The target is the iron-sulfur cluster assembly protein CyaY from Pseudomonadota, the bacterial relative of frataxin. The binder is a nanobody of 121 residues. Every structure and every effect on binding described here comes from a prediction model's scoring of the interface, not from measurement. Residues are numbered sequentially along each chain.

Target sequence: MMTESEFIRASEALFEHIEDQIDENGWDFDCRFAGNVLTIEAGDGAQIIVNRHTPNQELWIAAKSGGYHFAEQNGKWLATRDGRDFYDVLNEALSAASGEAVEIAEL

Starting nanobody sequence: QVQLQESGGGVVGPGGSLRLACAFSGRSFRVLIAAWFRQTPGEERDFVAAIDWADGATSYGDFVEGRFTITRDNAKNTVNLQMNFLKPEDTADYYCAAAILLDDDLVRYYWGQGTQVTVSS

Predicted structure:
């Protein structure tokens, strides 16, 4: 379990990493972060929403397939309900939104 | 498409209570996650609370300190914020927001217009 400072730093690094990966690979998404909400918008207007919930030390994804809640365990972000990896869920959602294979590399 | 309309804002004394409501209206949509944010002039929006529409799981901002409760009503397509033990520091414009799945399988994030809450000392 992270300290609060560690959670803030880890989540900020993760969001910056997502932005960087999208830029480096030239995928057609716009990223915007405000108010603990990261919005990733595809060219057709579809959005993937990643919320940072500091008190719970969780990240939430809202995507076409539903809502997912992730907590950090031993250096990985895992879904609290079924243990799915954050990057697997995120990449599935981004790929579905863009219609092409999108793979944000794990930090 | 989808409209979010807040209501329930107003003026209250310290220690008082208010209940905010946000009604979702539109054609062929499903709410995935709903949330409340607040904003004071010159500052960014602060996260207040969120609820996962499917199972009712909730999350709250640090400053809430157990004083606010977010709930949803599936039948009425509303999300509510019960605010108790209000302090002058809670004075802000309160916005509802939601990640919504549309009938063309697109997810979009929508914002309401805001409702003012004023806690006078």
């Amino acid at each position: 379990m992270m300290t609060e400072s560690e959670f803030i730093r880890a989540s900020e690094a993760l969001f910056e990493h997502i932005e960087d990966q999208i830029d480096e690979n030239g995928w057609d998404f716009d990223c915007r972060f405000a108010g603990n909400v990261l919005t990733i918008e595809a060219g057709d207007g579809a959005q993937i929403i990643v919320n940072r919930h500091t008190p719970n030390q969780e990240l939430w994804i809202a995507a076409k397939s539903g809502g997912y809640h992730f907590a950090e365990q031993n250096g990985k972000w895992l879904a609290t309900r079924d243990g799915r990896d954050f990057y697997d869920v995120l990449n599935e959602a981004l790929s579905a939104a863009s219609g092409e294979a999108v793979e944000i590399a794990e930090l | 498409q989808v409209q979010l309309q807040e209501s329930g804002g107003g003026v209250v004394g310290p220690g008082g209570s208010l209940r905010l409501a946000c009604a979702f209206s539109g054609r062929s949509f499903r709410v995935l996650i709903a949330a409340w944010f607040r904003q004071t002039p010159g500052e960014e929006r602060d996260f207040v609370a969120a609820i996962d529409w499917a199972d009712g799981a909730t999350s709250y901002g640090d400053f809430v300190e157990g004083r606010f409760t977010i709930t949803r009503d599936n039948a009425k397509n509303t999300v509510n914020l019960q605010m108790n033990f209000l302090k002058p520091e809670d004075t802000a414009d309160y916005y509802c927001a939601a990640a919504i799945l549309l009938d063309d399988d697109l997810v979009r994030y929508y914002w309401g217009q805001g409702t003012q809450v004023t806690v006078s000392s």

The starting design lies across the strands of CyaY, with nearby helix and loop residues at the rim. In CDR3, Val107 pairs backbone to backbone with the target's Gln47, and Tyr109 packs on Val37 and Ile49 while its own backbone also hydrogen-bonds to Gln47. Leu106 rests on Ala46, Leu101 and Asp105 lie against Lys64, and Arg108 forms a salt bridge with Glu41. On the other side, Ile33 of CDR1 and Ser59 of CDR2 pack on Trp60, and Ser59 also hydrogen-bonds to His53 and Asn56. Asp52 and Asp55, both in CDR2, form salt bridges with the target's Arg81. One awkward spot is framework residue Asp62, whose negative charge sits close to the target's Glu4.

The first mutant is Asp52→Glu + Ala99→Leu. Asp52 packs on the target's Trp60 and His69, hydrogen-bonds to His69 and pairs with Arg81. Ala99, in CDR3, only grazes Ile49 and Ala62. The complex between the target and this double mutant is predicted to bind far less tightly than the starting design, which remains the running best. The model cannot place either new side chain with confidence. Both are larger than the ones they replace, so crowding is a plausible cause, but the two effects cannot be separated.

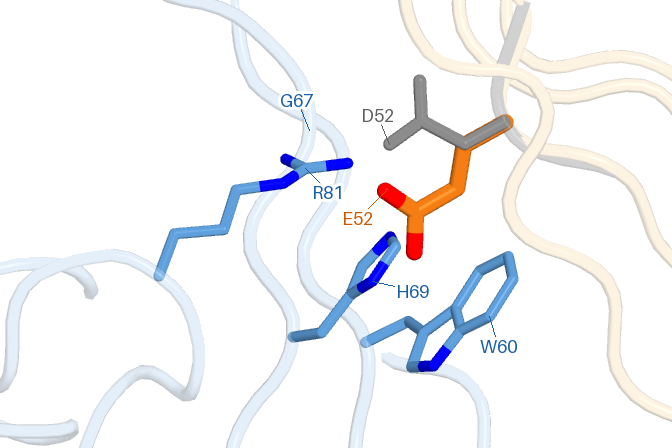
Asp52→Glu laid onto the earlier design's pose, near the target's Trp60, Gly67, His69 and Arg81, with the old side chain in gray, the new one in orange and target residues in blue. In every panel, a dashed line is a polar contact in that particular model; the text goes by what most predictions agree on, which may be fewer bonds.

Next comes Tyr109→Trp in CDR3. The tyrosine packs on the target's Val37 and Ile49, and its backbone hydrogen-bonds to Gln47. Tyr109→Trp, when placed in the running best, is predicted to leave binding about where it was, so it is not carried forward. Tryptophan keeps all these contacts and adds packing on Asn51. One large aromatic ring probably does the work of another here.

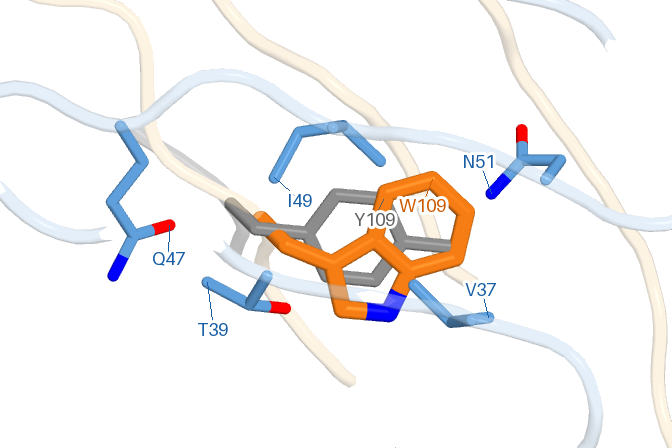
Tyr109→Trp, with the target's Val37, Thr39, Gln47, Ile49 and Asn51.

Asp105→Gln changes another CDR3 residue, an aspartate packed against the target's Lys64. Incorporating Asp105→Gln is predicted to boost affinity, and the mutant becomes the running best. Yet glutamine touches Lys64 less than aspartate did, and a negative charge beside a lysine would ordinarily be expected to help. The contacts do not explain the gain.

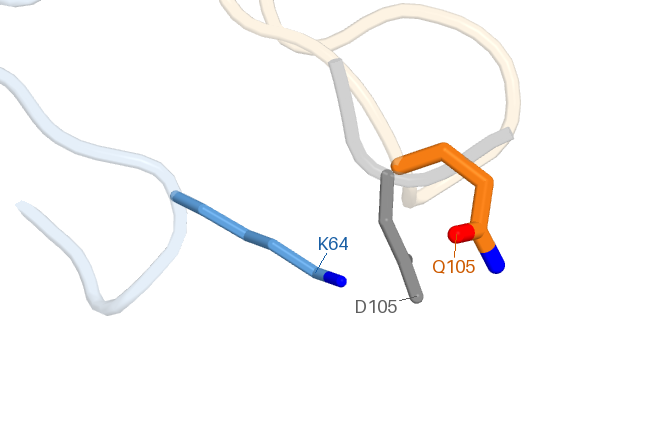
Asp105→Gln, with the target's Lys64.

Asp52→Ser returns to the CDR2 position that packs on and hydrogen-bonds to the target's His69 and pairs with Arg81. The mutant is predicted to bind more weakly than the running best, which stays unchanged. Serine keeps the hydrogen bond to His69 and packs on Trp60, but the salt bridge with Arg81 is gone. Nearby, Ser59 loses its hydrogen bond to Asn56, and Asp62 its packing on Pro55. Serine is probably a poor exchange because it gives up the charge without supplying much surface in return.

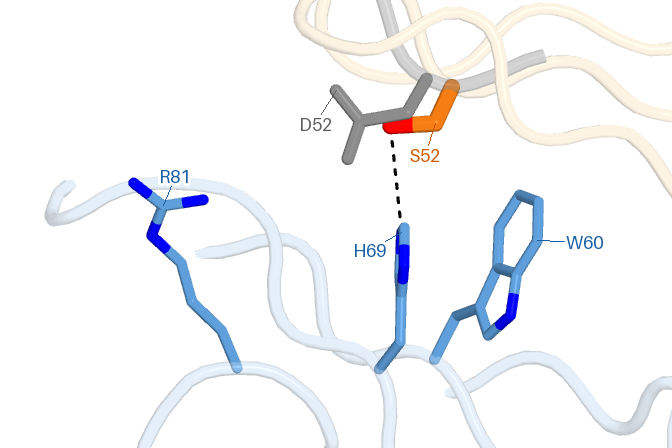
Asp52→Ser, with the target's Trp60, His69 and Arg81.

Leu106→Gln replaces a CDR3 leucine that packs on the target's Ala46. Relative to the running best, Leu106→Gln is predicted to make the nanobody a poorer binder of the target, and it is dropped. Glutamine still packs on Ala46 and gains a hydrogen bond to Asp44, while the neighboring Arg108 loses its salt bridge with Glu41. The likely reason is that a polar side chain suits the small, apolar Ala46 less well than leucine does.

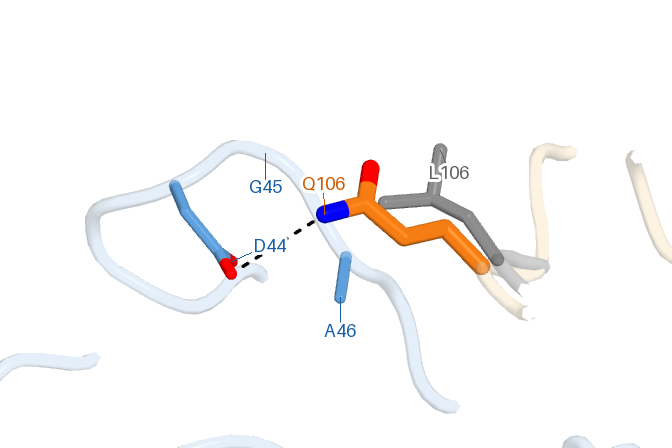
Leu106→Gln, with the target's Asp44, Gly45 and Ala46.

Asp104→Asn removes a negative charge from a CDR3 residue that comes only marginally near the target's Lys64. Carrying Asp104→Asn, the complex is predicted to be about as stable as the running best, which is kept. Asparagine is just as distant from Lys64, so the side chain probably has too little contact for its charge to matter much.

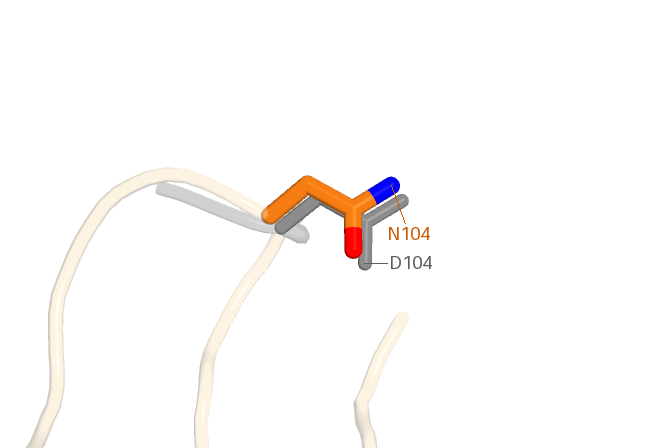
Asp104→Asn, a position with no target residue close enough to be drawn.

The next mutant pairs Ala57→Leu in CDR2 with Arg108→Leu in CDR3. Ala57 lies at the margin of Trp60 and His69. Arg108 forms a salt bridge with the target's Glu41, hydrogen-bonds to the backbone of Gly45 and packs on Gln47. The complex between the target and the Ala57→Leu + Arg108→Leu variant is predicted to bind far less tightly than the running best, which stands. Neither leucine is placed with confidence. Leucine cannot replace arginine's charge or hydrogen bond, which may account for part of the loss, but the share due to Ala57→Leu is unknown.

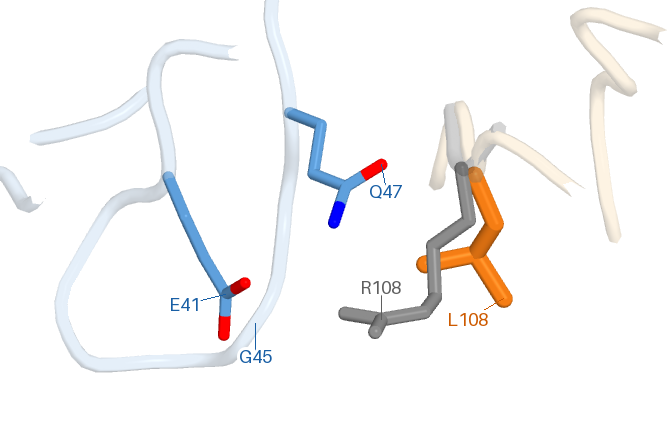
Arg108→Leu laid onto the earlier design's pose, with the target's Glu41, Gly45 and Gln47.

Thr58→Phe puts an aromatic ring at a CDR2 position where threonine has only slight contact with the target's Trp60. Thr58→Phe, when placed in the running best, is predicted to leave binding essentially unmoved, and it is not adopted. The modelled change is a hydrogen bond from the backbone of residue 58 to Asn56, with no packing by the new ring. That fits a side chain that contributes little at this position.

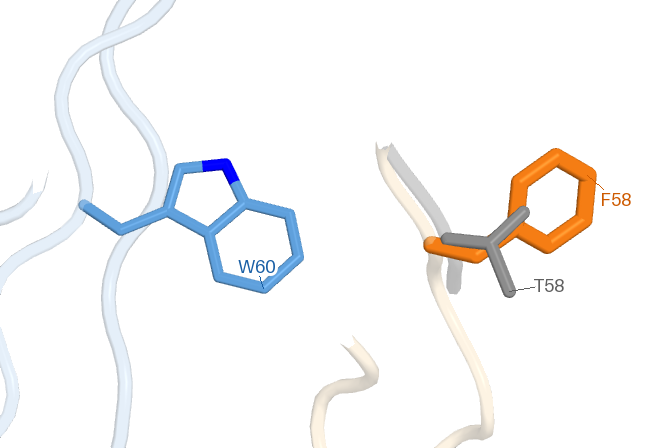
Thr58→Phe, with the target's Trp60.

Leu101→Phe + Arg108→Ser changes two CDR3 residues. Leu101 packs on the target's Lys64, and Arg108 has the same contacts with Glu41, Gly45 and Gln47 as before. Incorporating the pair is predicted to reduce affinity greatly, so the running best does not change. Phenylalanine still packs on Lys64, whereas serine has little contact with Gly45 or Gln47 and no salt bridge with Glu41. The lost charge at 108 is the more visible change, though the pair does not prove it responsible.

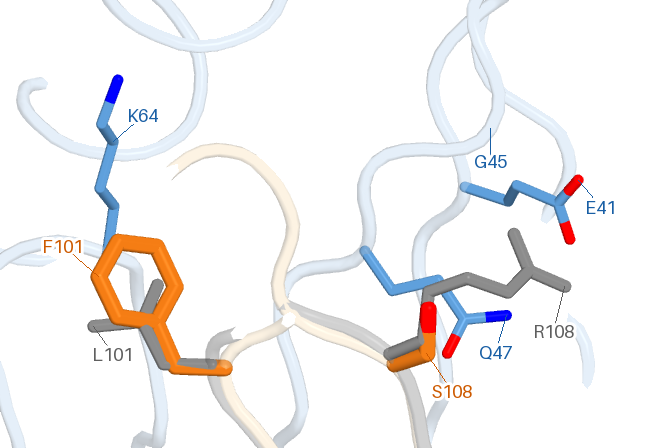
Leu101→Phe + Arg108→Ser, with the target's Glu41, Gly45, Gln47 and Lys64.

Asp52→Met + Leu106→Ile joins CDR2 and CDR3 mutations. Asp52 packs on and hydrogen-bonds to the target's His69 and pairs with Arg81, and Leu106 packs on Ala46. This double mutant is predicted to bind more strongly than the running best and takes its place. Met52 gives up the polar contacts but packs on Trp60, Gly67, Tyr68 and His69, while Ile106 stays on Ala46. Elsewhere, Leu32 now packs on Ala62 and Asp55 hydrogen-bonds to His69, although Arg108 loses its salt bridge with Glu41. Methionine's broad apolar contact may outweigh the lost charge pairing, but the two mutations share the credit.

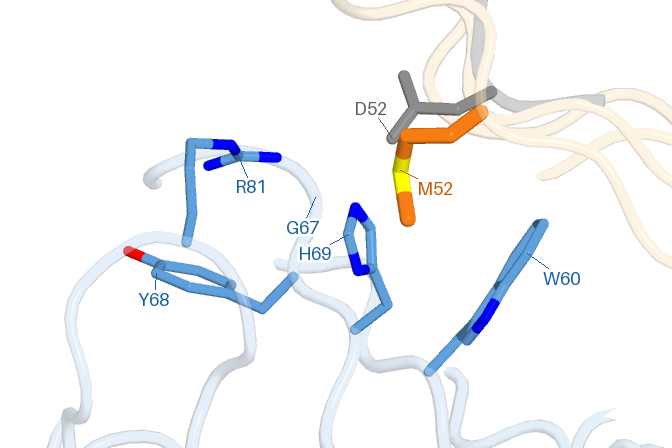
Asp52→Met, with the target's Trp60, Gly67, Tyr68, His69 and Arg81.

Met52→Asp + Gln105→Asp restores the starting residues at both positions. Met52 covers the target's Trp60, Gly67, Tyr68 and His69, and Gln105 scarcely reaches Lys64. Relative to the running best, the pair is predicted to make the nanobody a far poorer binder of the target, and it is rejected. Asp52 regains its hydrogen bond to His69 and its salt bridge with Arg81, but Leu32 and Ile33 no longer pack on Ala62. One salt bridge apparently does not repay the apolar contact given up, though position 105 changes too.

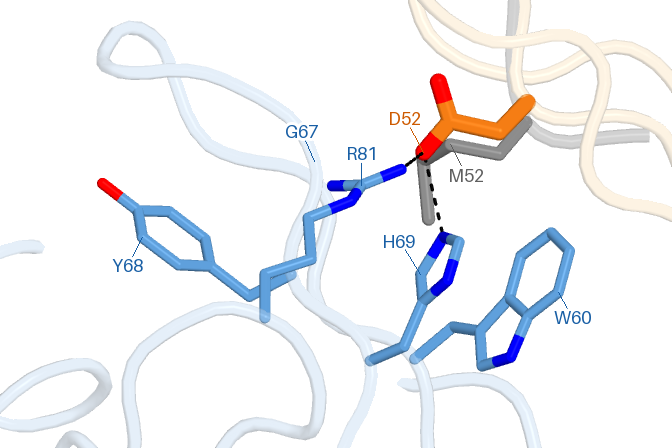
Met52→Asp, with the target's Trp60, Gly67, Tyr68, His69 and Arg81.

Ser59→Tyr + Tyr109→Gly enlarges a CDR2 side chain and removes one from CDR3. Ser59 hydrogen-bonds to the target's His53 and packs on His53 and Trp60, while Tyr109 packs on Val37 and Ile49. Carrying both mutations, the complex is predicted to be far less stable than the running best, which is retained. Tyr59 gains packing on Asn56 and Glu58 and hydrogen bonds to Glu58 and His69. Gly109 keeps only the backbone hydrogen bond to Gln47. The extra contacts at 59 evidently do not compensate, and the missing aromatic ring at 109 is a likely contributor.

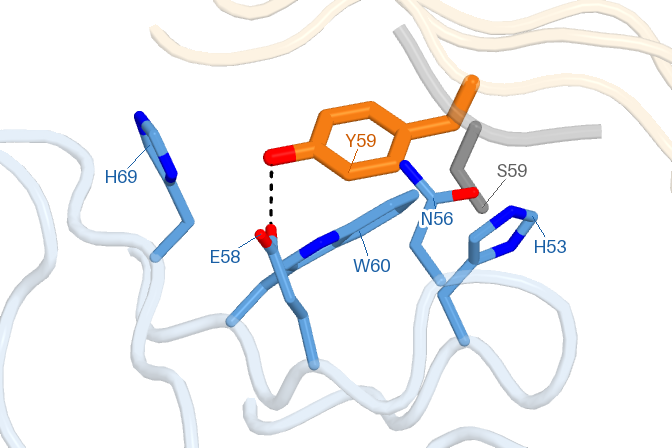
Ser59→Tyr, with the target's His53, Asn56, Glu58, Trp60 and His69.

Ser59→Asp tests the same CDR2 serine alone, with its hydrogen bond to His53 and its packing on His53 and Trp60. The complex between the target and the Ser59→Asp variant is predicted to bind less tightly than the running best, so serine stays. Aspartate keeps the contacts with His53 and packs on Asn56, but loses Trp60. A charged group is probably less at ease than a small neutral one beside that aromatic surface.

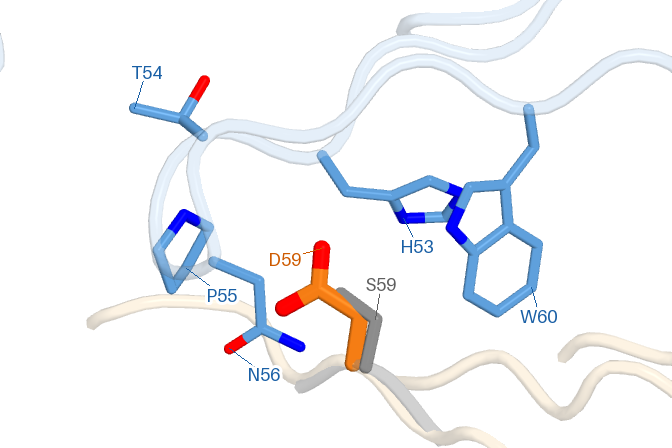
Ser59→Asp, with the target's His53, Thr54, Pro55, Asn56 and Trp60.

Asp104→Leu places an apolar side chain at the CDR3 position that hardly meets the target's Lys64. Asp104→Leu, when placed in the running best, is predicted to leave binding about level, and it is not carried forward. Leucine comes no closer to Lys64. Like asparagine before it, it probably changes little because the position lies at the edge of the contact.

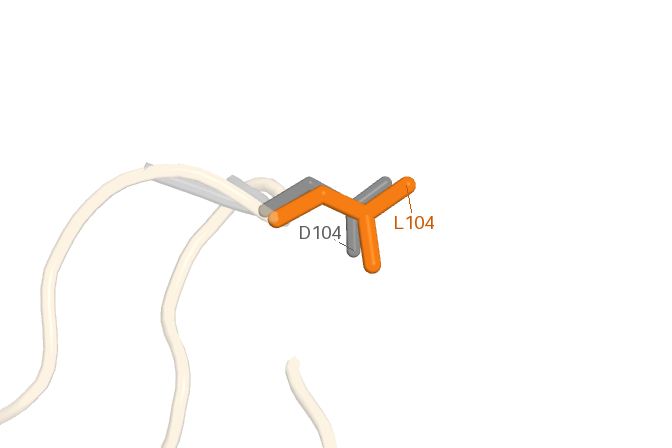
Asp104→Leu, a position with no target residue close enough to be drawn.

Arg108→Lys keeps a positive charge in CDR3. In the running best, Arg108 hydrogen-bonds to the backbone of the target's Gly45. Incorporating Arg108→Lys is predicted not to alter affinity appreciably, and arginine is kept. Lysine loses that hydrogen bond but packs on Gln47. Retaining a positive charge in the neighborhood of Glu41 may be what makes this exchange tolerable.

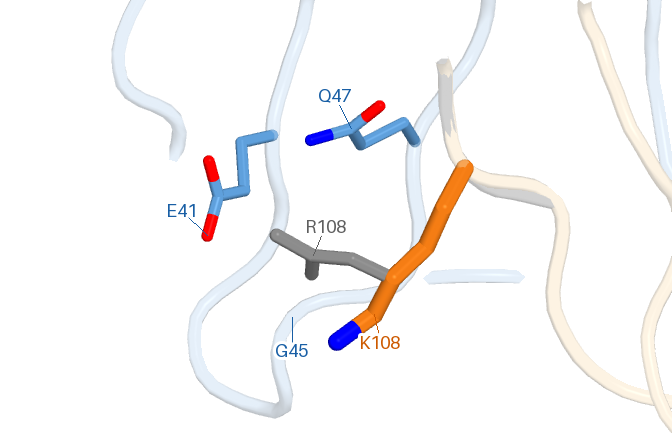
Arg108→Lys, with the target's Glu41, Gly45 and Gln47.

Ile33→Ala + Val107→Asp alters CDR1 and CDR3 together. Ile33 packs on the target's Trp60 and Ala62. Val107 packs on Ala63 and pairs backbone to backbone with Gln47. This double mutant is predicted to bind far more weakly than the running best, which remains in place. Neither new residue is placed with confidence. Alanine offers less apolar surface and aspartate brings charge to an apolar contact, so either could do harm, and the result does not divide the blame.

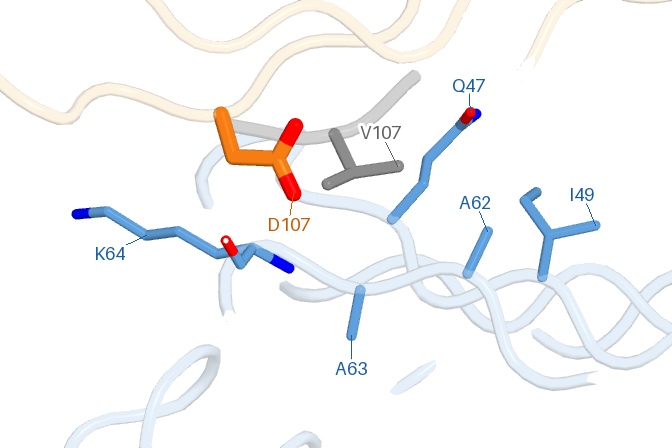
Val107→Asp, with the target's Gln47, Ile49, Ala62, Ala63 and Lys64.

Tyr109→Ile replaces the aromatic CDR3 residue that packs on the target's Val37 and Ile49 with a branched aliphatic one. Relative to the running best, Tyr109→Ile is predicted to make the nanobody a poorer binder, and tyrosine remains. Isoleucine keeps the backbone hydrogen bond to Gln47 and the packing on Ile49, but no longer packs on Val37. It is probably too small to cover what the aromatic ring covers.

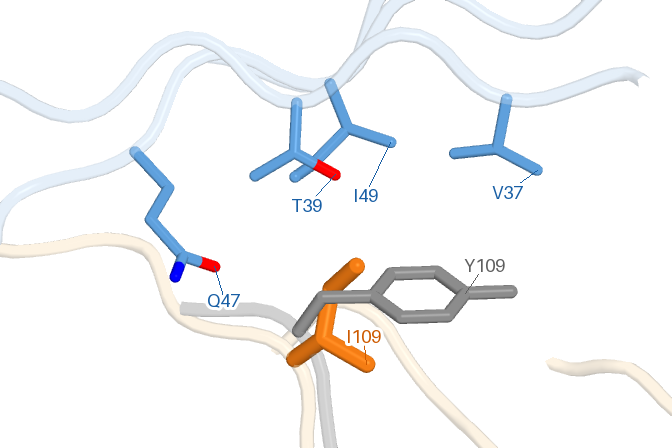
Tyr109→Ile, with the target's Val37, Thr39, Gln47 and Ile49.

Gln105→Asp reverses the CDR3 residue near the target's Lys64 on its own. Carrying Gln105→Asp, the complex is predicted to be less stable than the running best, and glutamine stays. Aspartate touches Lys64 as lightly as glutamine does, while Val107 gains packing on that lysine. The preference for glutamine thus holds in two backgrounds, still without an explanation in the contacts.

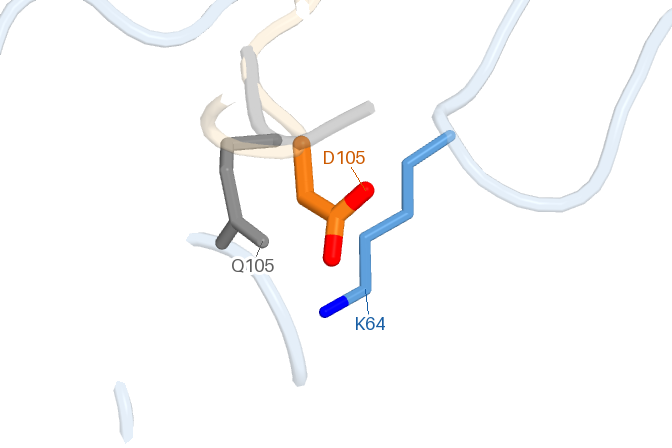
Gln105→Asp, with the target's Lys64.

Leu32→Ile exchanges one aliphatic side chain for another in CDR1, where leucine packs on the target's Ala62. The complex between the target and the Leu32→Ile variant is predicted to bind more tightly than the running best, and it becomes the new one. Isoleucine packs on the same alanine. A difference in side-chain shape may matter, but the contacts alone do not account for the gain.

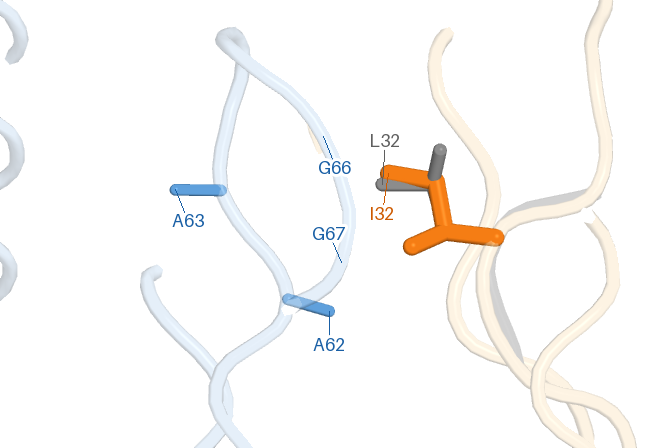
Leu32→Ile, with the target's Ala62, Ala63, Gly66 and Gly67.

This mutant is the overall best. It carries Leu32→Ile, Asp52→Met, Asp105→Gln and Leu106→Ile, and is predicted to bind far better than the starting design.

Final nanobody sequence: QVQLQESGGGVVGPGGSLRLACAFSGRSFRVIIAAWFRQTPGEERDFVAAIMWADGATSYGDFVEGRFTITRDNAKNTVNLQMNFLKPEDTADYYCAAAILLDDQIVRYYWGQGTQVTVSS

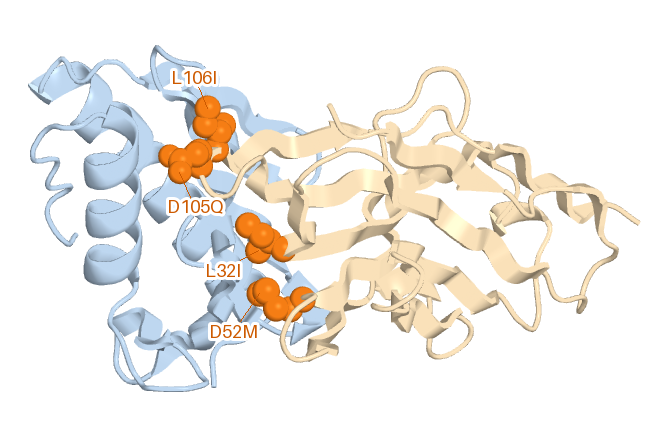
The whole final complex, with the target in pale blue, the nanobody in pale orange and the side chains that differ from the start as orange spheres.

For this face of CyaY, the predictions favor a largely apolar center held by backbone hydrogen bonds. At position 52, they favor methionine spread over Trp60, Gly67, Tyr68 and His69; aspartate is workable, and serine is weaker than aspartate. Position 109 calls for a large aromatic side chain against Val37 and Ile49, with tyrosine and tryptophan about equal and isoleucine poorer. Position 106 favors an aliphatic residue on Ala46 over glutamine, although isoleucine's own advantage over leucine was never isolated. Isoleucine is favored at 32, beside Ala62.

Position 108 appears to need a positive charge near Glu41: lysine matches arginine, while both neutral replacements come with large predicted losses, each alongside a second mutation. Position 59 favors a small, neutral serine over aspartate, and tyrosine was seen only in a poor pair. Glutamine is favored over aspartate at 105, a reminder that a nearby opposite charge does not guarantee a gain. Ile33 and Val107 are best left apolar, a cautious lesson because they changed together. Positions 58 and 104 tolerate the changes tried and offer little leverage. The main things to avoid are charge against the apolar center, loss of the aromatic ring at 109, and trading broad packing for a single polar contact.